Side-chain requirements of a minibinder against Timema WD repeat-containing protein 76

The target was WD repeat-containing protein 76 from Timema.

Target sequence: MCHREARVWDLRTATKPSPKPVCHLAHPKGLTSAFYSSRGSYLLTTCNDDRLRVYDVRHVSTNRPPVIASTKHNNHTGRWLSTFKARWHPQREDTFIVGSMELPKAIEVYGIHGQKMIRLQSTANLTTICSACVFHPSQLLVAGANSSGKVHVFL

Starting minibinder: QRPFDDDGKPLLKTVKLILPNGKEVTVPVFEDSDGSAYANLPKEIKGFSHEEIERILLQVLAQ

Predicted starting complex, target first:
Amino acid sequence: MCHREARVWDLRTATKPSPKPVCHLAHPKGLTSAFYSSRGSYLLTTCNDDRLRVYDVRHVSTNRPPVIASTKHNNHTGRWLSTFKARWHPQREDTFIVGSMELPKAIEVYGIHGQKMIRLQSTANLTTICSACVFHPSQLLVAGANSSGKVHVFL
Amino acid sequence: QRPFDDDGKPLLKTVKLILPNGKEVTVPVFEDSDGSAYANLPKEIKGFSHEEIERILLQVLAQ
């Protein structure tokens, strides 16, 4: 059973014995990922309710952090592929990457408010679902792969 | 001359990857018709976690 709760920690208390999360972000279905942005300003979750959510966690408290994006995304990759895990850019806090189940198959790049910025397609050869996608940290390059081992690279 | 490919695509380069098990492999990277590139990773990838695959992708991008 997938975990349905993302937990947010305050680093000031996380180093104490028996640290506790500041707040709990319940989701309607199981989460496949929850990742802080590079400087910890935002939390990106990938949920089996077919949503990608961005939370503003800059001012973490016991109050629920604001949801600044809730974007529909088919997260059901089926039994033979690993699940999608949407990933922040490693240097920037304003963009994230994830593969797509939709036709034509693509790697998708989103802005912080859930706007789809780029769909990277190759109609001839990108025919597999890229369940793992990453940005190059400093160049305008991305890569995606699935568990079958085919890797696609876009400039 | 036709370098390594599995569908008549030109070879762009080879990349050296360090797998999570410490093994070094050399993988050909082929040019696709639209200017993108692709490669086929070795079968060992079937046992790697999502995060291990992401680290392999970063190695491909670094070269």

All structures and binding effects described here were computed, not measured.

The first trial made the binder edit His50→Glu, and in silico affinity declined relative to the template, meaning the best design so far. On the binder's second helix, His50 had rested against target Lys85 and Ala132. Glutamate formed a salt bridge with Lys85 but left Ala132, suggesting that the charge pair could not replace the ring's fit.

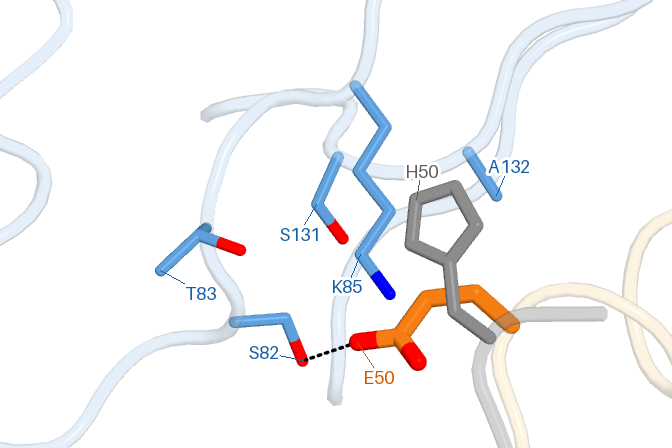
His50→Glu near target Lys85 and Ala132, with the old side chain gray, the new one orange and target residues blue. Throughout, dashed lines are the polar contacts of just the one model drawn; the text follows the consensus of the predictions, so the two can differ.

The predicted effect of Leu57→Asn was to reduce binding greatly. From the same helix, Leu57 had nestled among target Ala132, Val134, Ala143, Gly144, Ala145 and Val151. The variant could not be placed reliably, probably because this nonpolar patch offered an amide little compensation for shedding water.

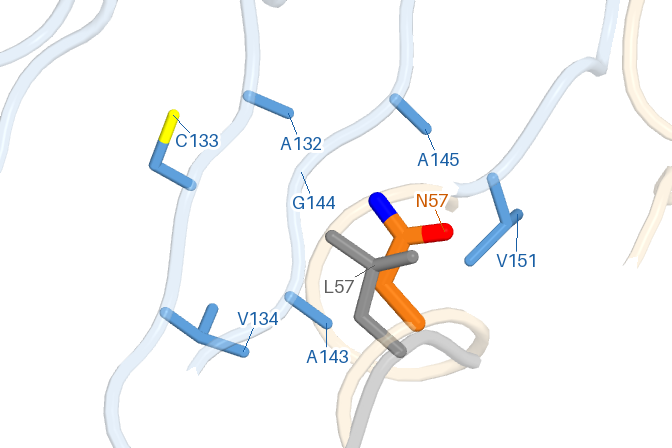
Leu57→Asn laid onto the earlier pose, with target Ala132, Val134, Ala143 and Val151.

The Glu51→Ala variant was expected to bind about as tightly as the template. Alanine gave up the second helix's salt bridge to target Lys85 and made no lasting contact, so that charge pair appeared dispensable.

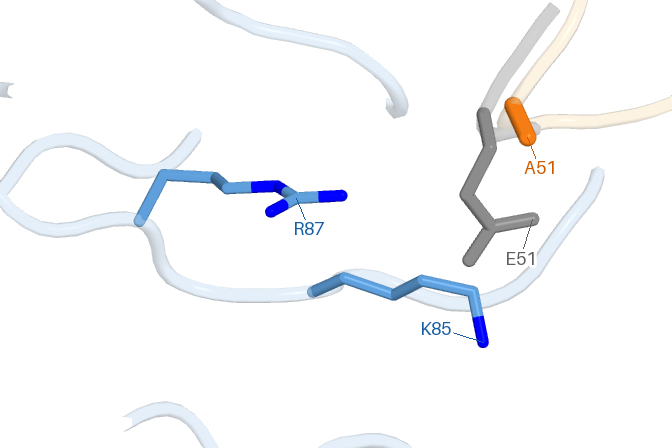
Glu51→Ala with target Lys85 and Arg87.

With Ile45→Val, computed affinity improved, and the variant became the template. Isoleucine, in the first helix, had leaned on target Gly149. Valine only grazed the target's Ser147 to Gly149 loop, while binder Ile53 gained contact with Ser147. The smaller side chain may have let its neighbours settle closer.

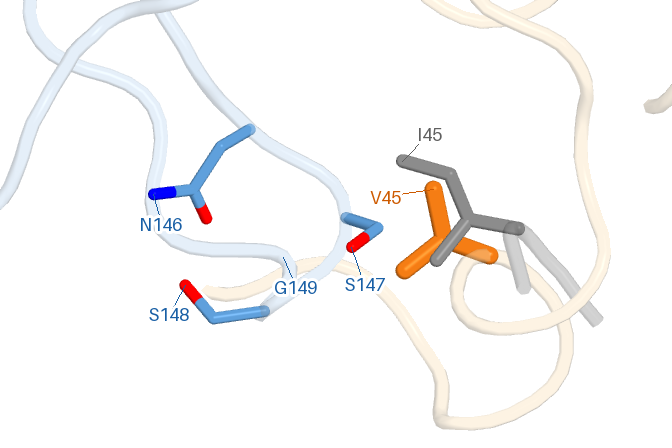
Ile45→Val beside target Ser147, Ser148 and Gly149.

The modelled effect of Glu31→Gln/Asp32→Tyr was a large improvement in binding, and both second-strand edits were carried forward. Position 31, previously without a stable contact, now brushed target Leu155. Asp32 had hydrogen-bonded to target Ser122 and Asn125; tyrosine still lay against Asn125 but bonded to target Lys150 instead. Either the new contacts or the removal of negative charge could have helped, and the edits' shares were unresolved.

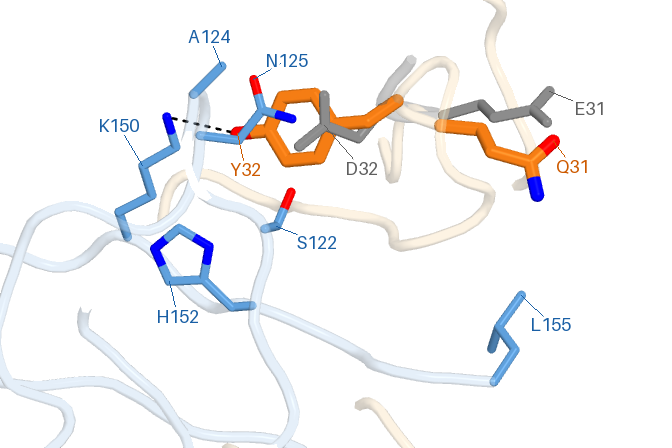
Glu31→Gln/Asp32→Tyr with target Ser122, Asn125, Lys150 and Leu155.

Leu57→Asp was expected to bind far more weakly than the template. Leucine had filled the nonpolar patch around target Val134 and Val151, whereas aspartate yielded no dependable binding arrangement. As with asparagine, the likely cause was the cost of burying a polar group, here a charged one.

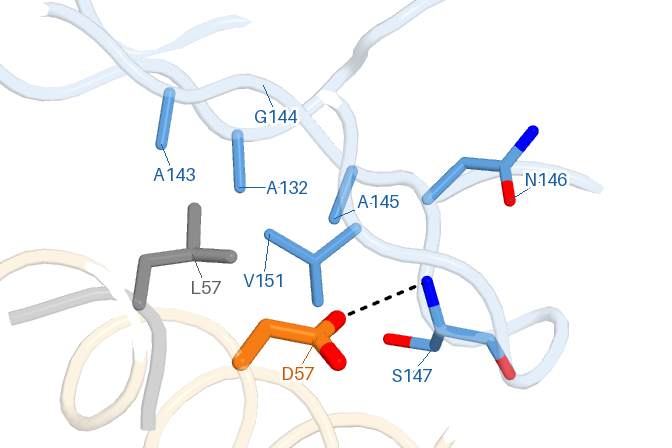
Leu57→Asp with target Ala132, Ala145 and Val151.

In silico, the affinity of Glu54→Arg was on par with the template. This second-helix position kept its contact with target Val134, but its salt bridge to target Arg87 became a meeting of like charges. Binder Glu51 switched from target Lys85 to Arg87, perhaps compensating, and binder His50 exchanged target Ser82 for the backbone of Ser131.

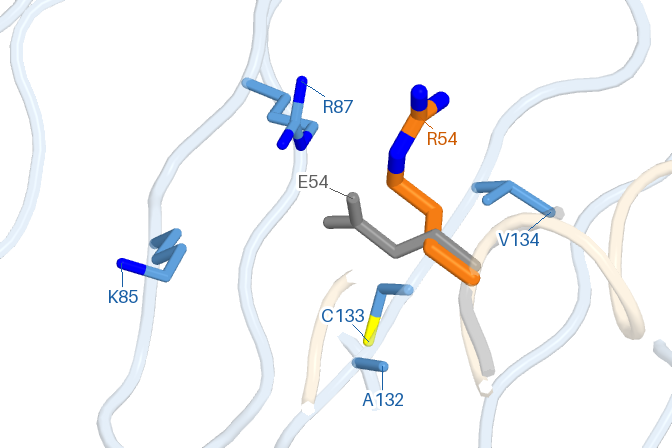
Glu54→Arg with target Lys85, Arg87 and Val134.

Asp34→Asn reduced predicted binding. Both residues hydrogen-bonded from a binder loop to target Ser122, so the contacts did not explain the decline, although a charged acceptor can form a stronger bond than an amide.

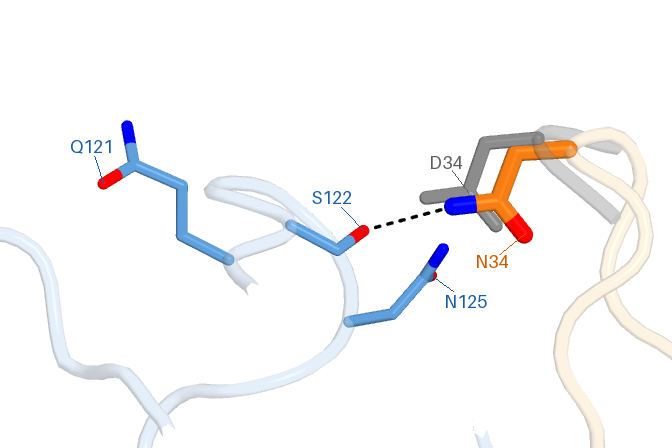
Asp34→Asn near target Gln121, Ser122 and Asn125.

Weaker binding was expected of Ala37→Asn than of the template. The backbone hydrogen bond from this third-strand position to target Val153 persisted. No lost contact accounted for the result, though asparagine's modest preference for strands may have mattered.

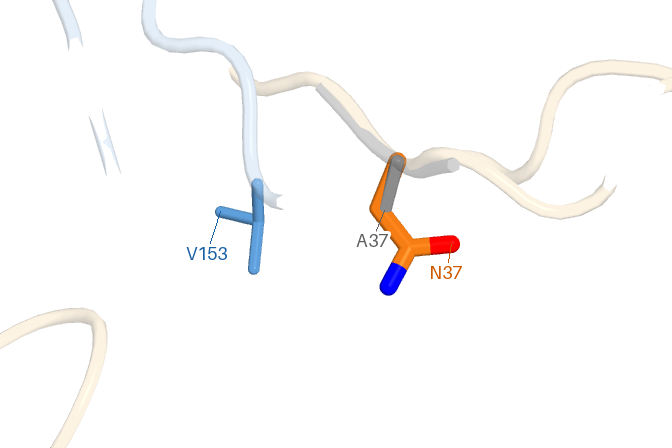
Ala37→Asn beside target Val153.

For Ser36→Gly/Leu41→Phe, computed affinity fell steeply. Ser36, in the third strand, had lain against target Phe154, whereas glycine only skimmed Val153. In the following loop, Phe41 kept leucine's backbone bond to target Gly149 and its contact with Val151, but packed against Ala145 in place of Gly149. Binder Tyr32 also moved its hydrogen bond from target Lys150 to His152. A more flexible strand and a bulkier loop residue were both plausible causes.

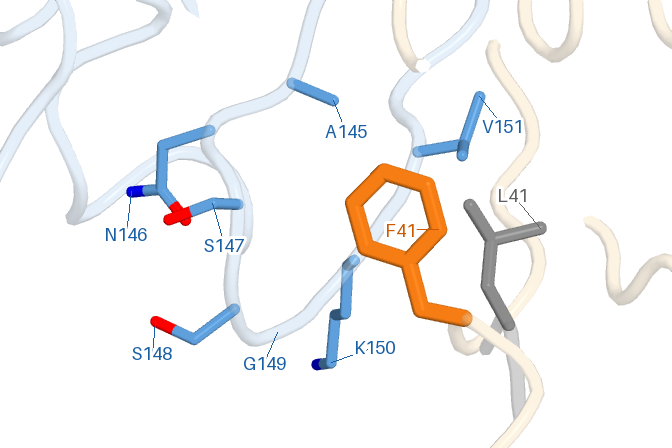
Leu41→Phe, from the paired edit, with target Ala145, Gly149 and Val151.

The predicted effect of Tyr38→Glu/Glu51→Asp was to reduce binding. In the third strand, Glu38 retained tyrosine's contact with target Lys150 and added a salt bridge, while binder Tyr32 lost its bond to that lysine. Asp51 paired with target Arg87 as well as Lys85. Extra salt bridges thus brought no net benefit, though neither edit could be blamed individually.

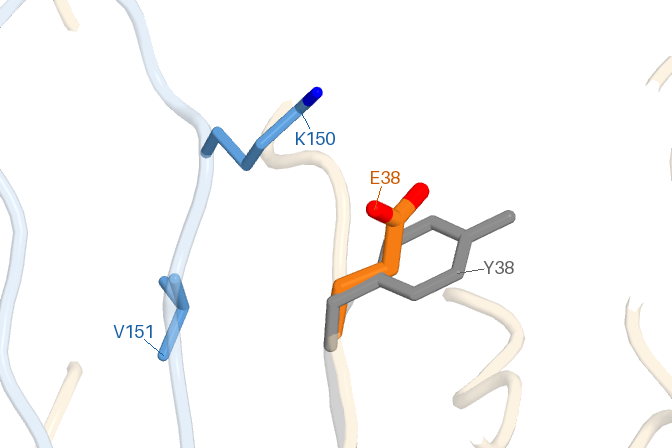
Tyr38→Glu with target Lys150 and Val151.

The Lys9→Asn variant was expected to bind more tightly, and it became the template. Neither residue at this binder loop position touched the target consistently, leaving the gain unexplained by contacts.

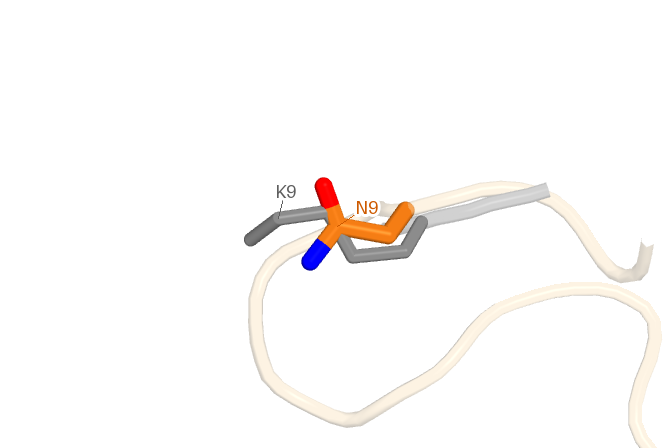
Lys9→Asn, with no target residue near enough to draw.

With Leu12→Met, modelled affinity stayed level with the template. One nonpolar residue replaced another in the first strand, and neither held a steady contact with the target.

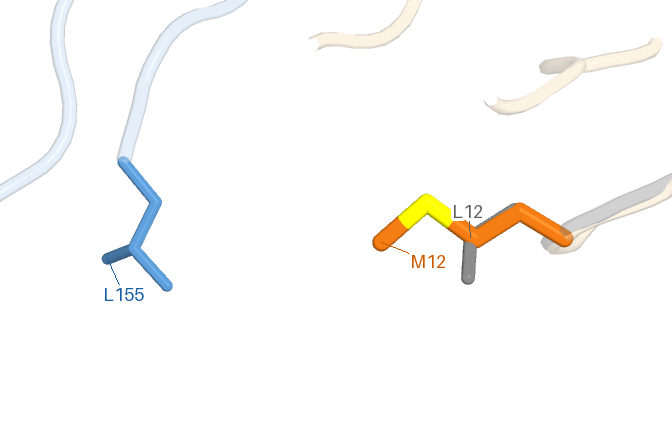
Leu12→Met with target Leu155.

Tyr32→Leu did essentially nothing to predicted binding. Leucine remained against target Asn125 but could not hydrogen-bond to Lys150. That bond therefore seemed unnecessary, and was unlikely by itself to explain the earlier outcomes in which it appeared or vanished.

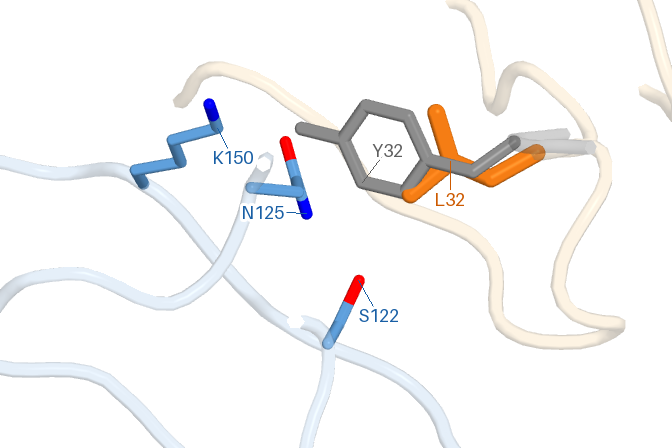
Tyr32→Leu with target Ser122, Asn125 and Lys150.

Ser36→Glu was expected to bind about as tightly as the template. Glutamate preserved serine's hydrogen bond to target Ser122 and its contact with Phe154, and added a bond to His152 and packing against both Ser122 and His152. The cost of partly burying a charge may have cancelled these additions.

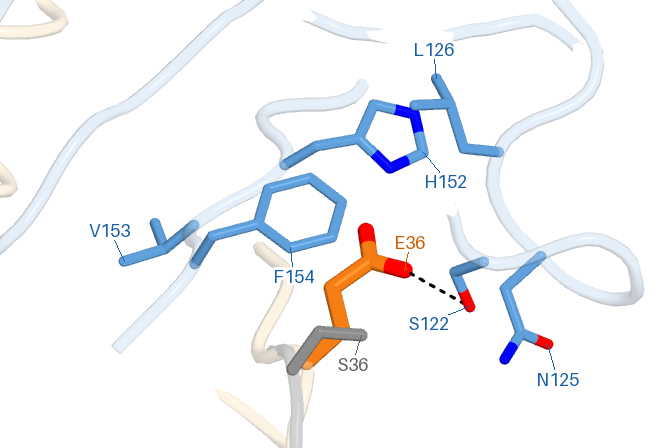
Ser36→Glu among target Ser122, His152 and Phe154.

In silico, Pro3→Phe/Glu54→Ala roughly matched the template's affinity. Loop position 3 had no stable target contact either way. Ala54 lost the salt bridge to target Arg87 and only lightly touched Val134 and Val151. The binder shifted, its Tyr32 and Ser36 engaging target His152 as its His50 left target Ser82 and Thr83, so gains may have balanced losses.

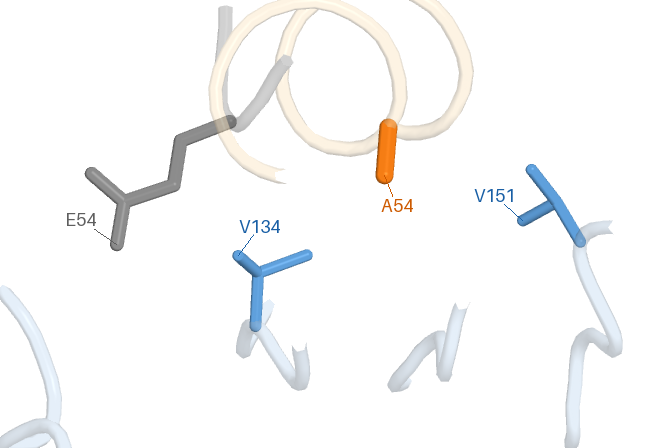
Glu54→Ala with target Val134 and Val151, the old binder laid onto the new pose.

Leu61→Lys had almost no computed effect on binding. Near the end of the second helix, leucine had contacted target Val134, His136, Val142 and Ala143. Lysine lay against His136 and Gln139, while binder Leu58 and Ala62 gained backbone hydrogen bonds to those target residues, respectively. This site was presumably open enough to accommodate a charge.

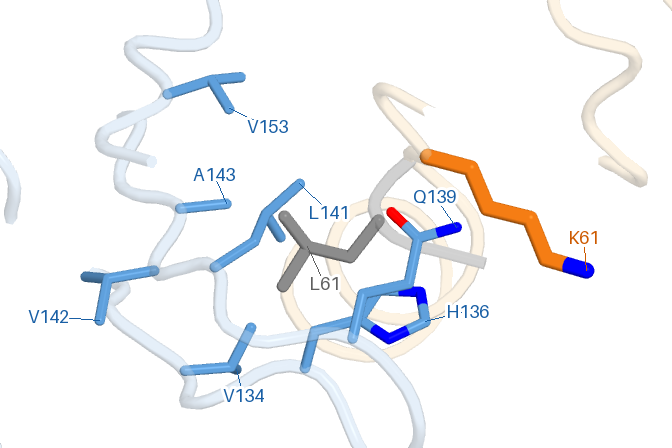
Leu61→Lys with target Val134, His136, Gln139 and Ala143.

Leu41→Phe alone was expected to bind more weakly than the template. The ring kept leucine's contacts with target Gly149 and Val151 and reached Ala145. Binder Ile53 gained target Ala132, and binder Tyr32 lost its bond to Lys150, so the added bulk may have strained the fit. The decline was smaller than with Ser36→Gly included, suggesting that glycine had contributed there.

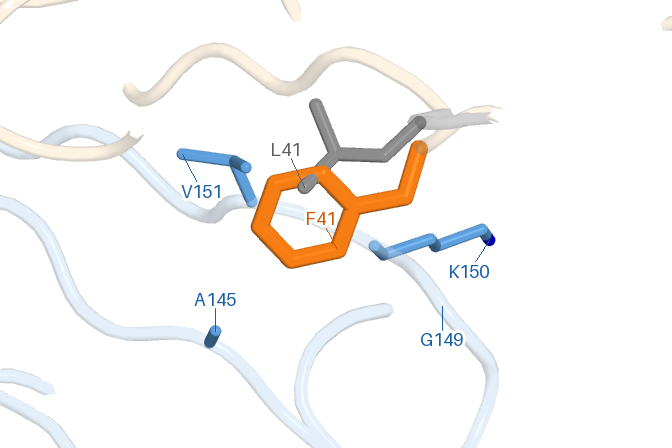
Leu41→Phe with target Ala145, Gly149, Lys150 and Val151.

For Leu41→Val, modelled affinity was on par with the template. Valine kept the backbone bond and packing with target Gly149 but no longer reached Val151, and binder Leu57 lost target Ala145. In possible compensation, binder Lys43 met target Ser148, while binder Phe48 touched Gly149 and formed a backbone bond with Ser147. A smaller residue seemed easier to accommodate here than a larger one.

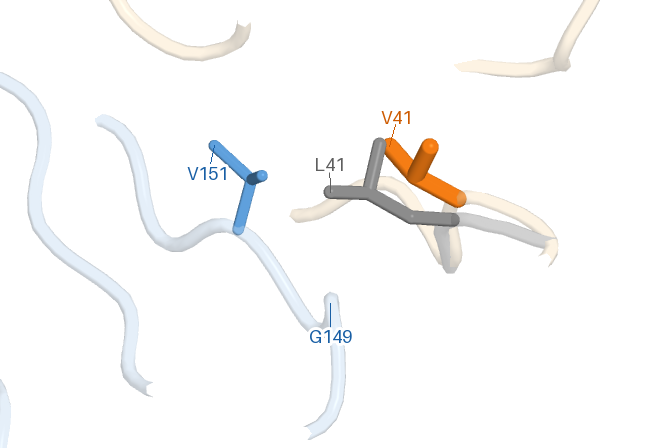
Leu41→Val with target Gly149 and Val151.

The best design overall carried Lys9→Asn/Glu31→Gln/Asp32→Tyr/Ile45→Val. It was predicted to bind far better than the starting design, with a confidently modelled interface.

Final sequence: QRPFDDDGNPLLKTVKLILPNGKEVTVPVFQYSDGSAYANLPKEVKGFSHEEIERILLQVLAQ

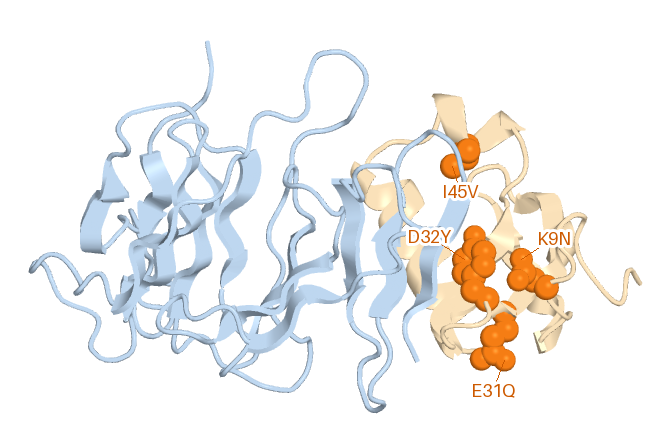
The final complex, with the target pale blue, the binder pale orange and side chains that differ from the start as orange spheres.

Taken together, the predictions favored a binder that paired its backbone with a target strand and covered the adjacent nonpolar patch with a helix. Binder Ala37, Ala39 and Leu41 supplied the backbone bonds to target Val153, Val151 and Gly149. Leu57 anchored the helix, and both polar replacements were highly damaging. Elsewhere on the binder, the models preferred histidine to glutamate at 50, aspartate to asparagine at 34, alanine to asparagine at 37, and leucine or valine to phenylalanine at 41. Serine or glutamate suited position 36, where glycine was suspect.

Predicted gains came from the smaller valine at 45, from glutamine at 31 together with tyrosine at 32 (where leucine served equally), and, for no evident reason, from asparagine at 9. Positions 12, 51, 54 and 61 tolerated single substitutions, while the variants that added salt bridges to target lysines fared worse. The predictions therefore favored preserving nonpolar packing and a close backbone fit over adding charge pairs.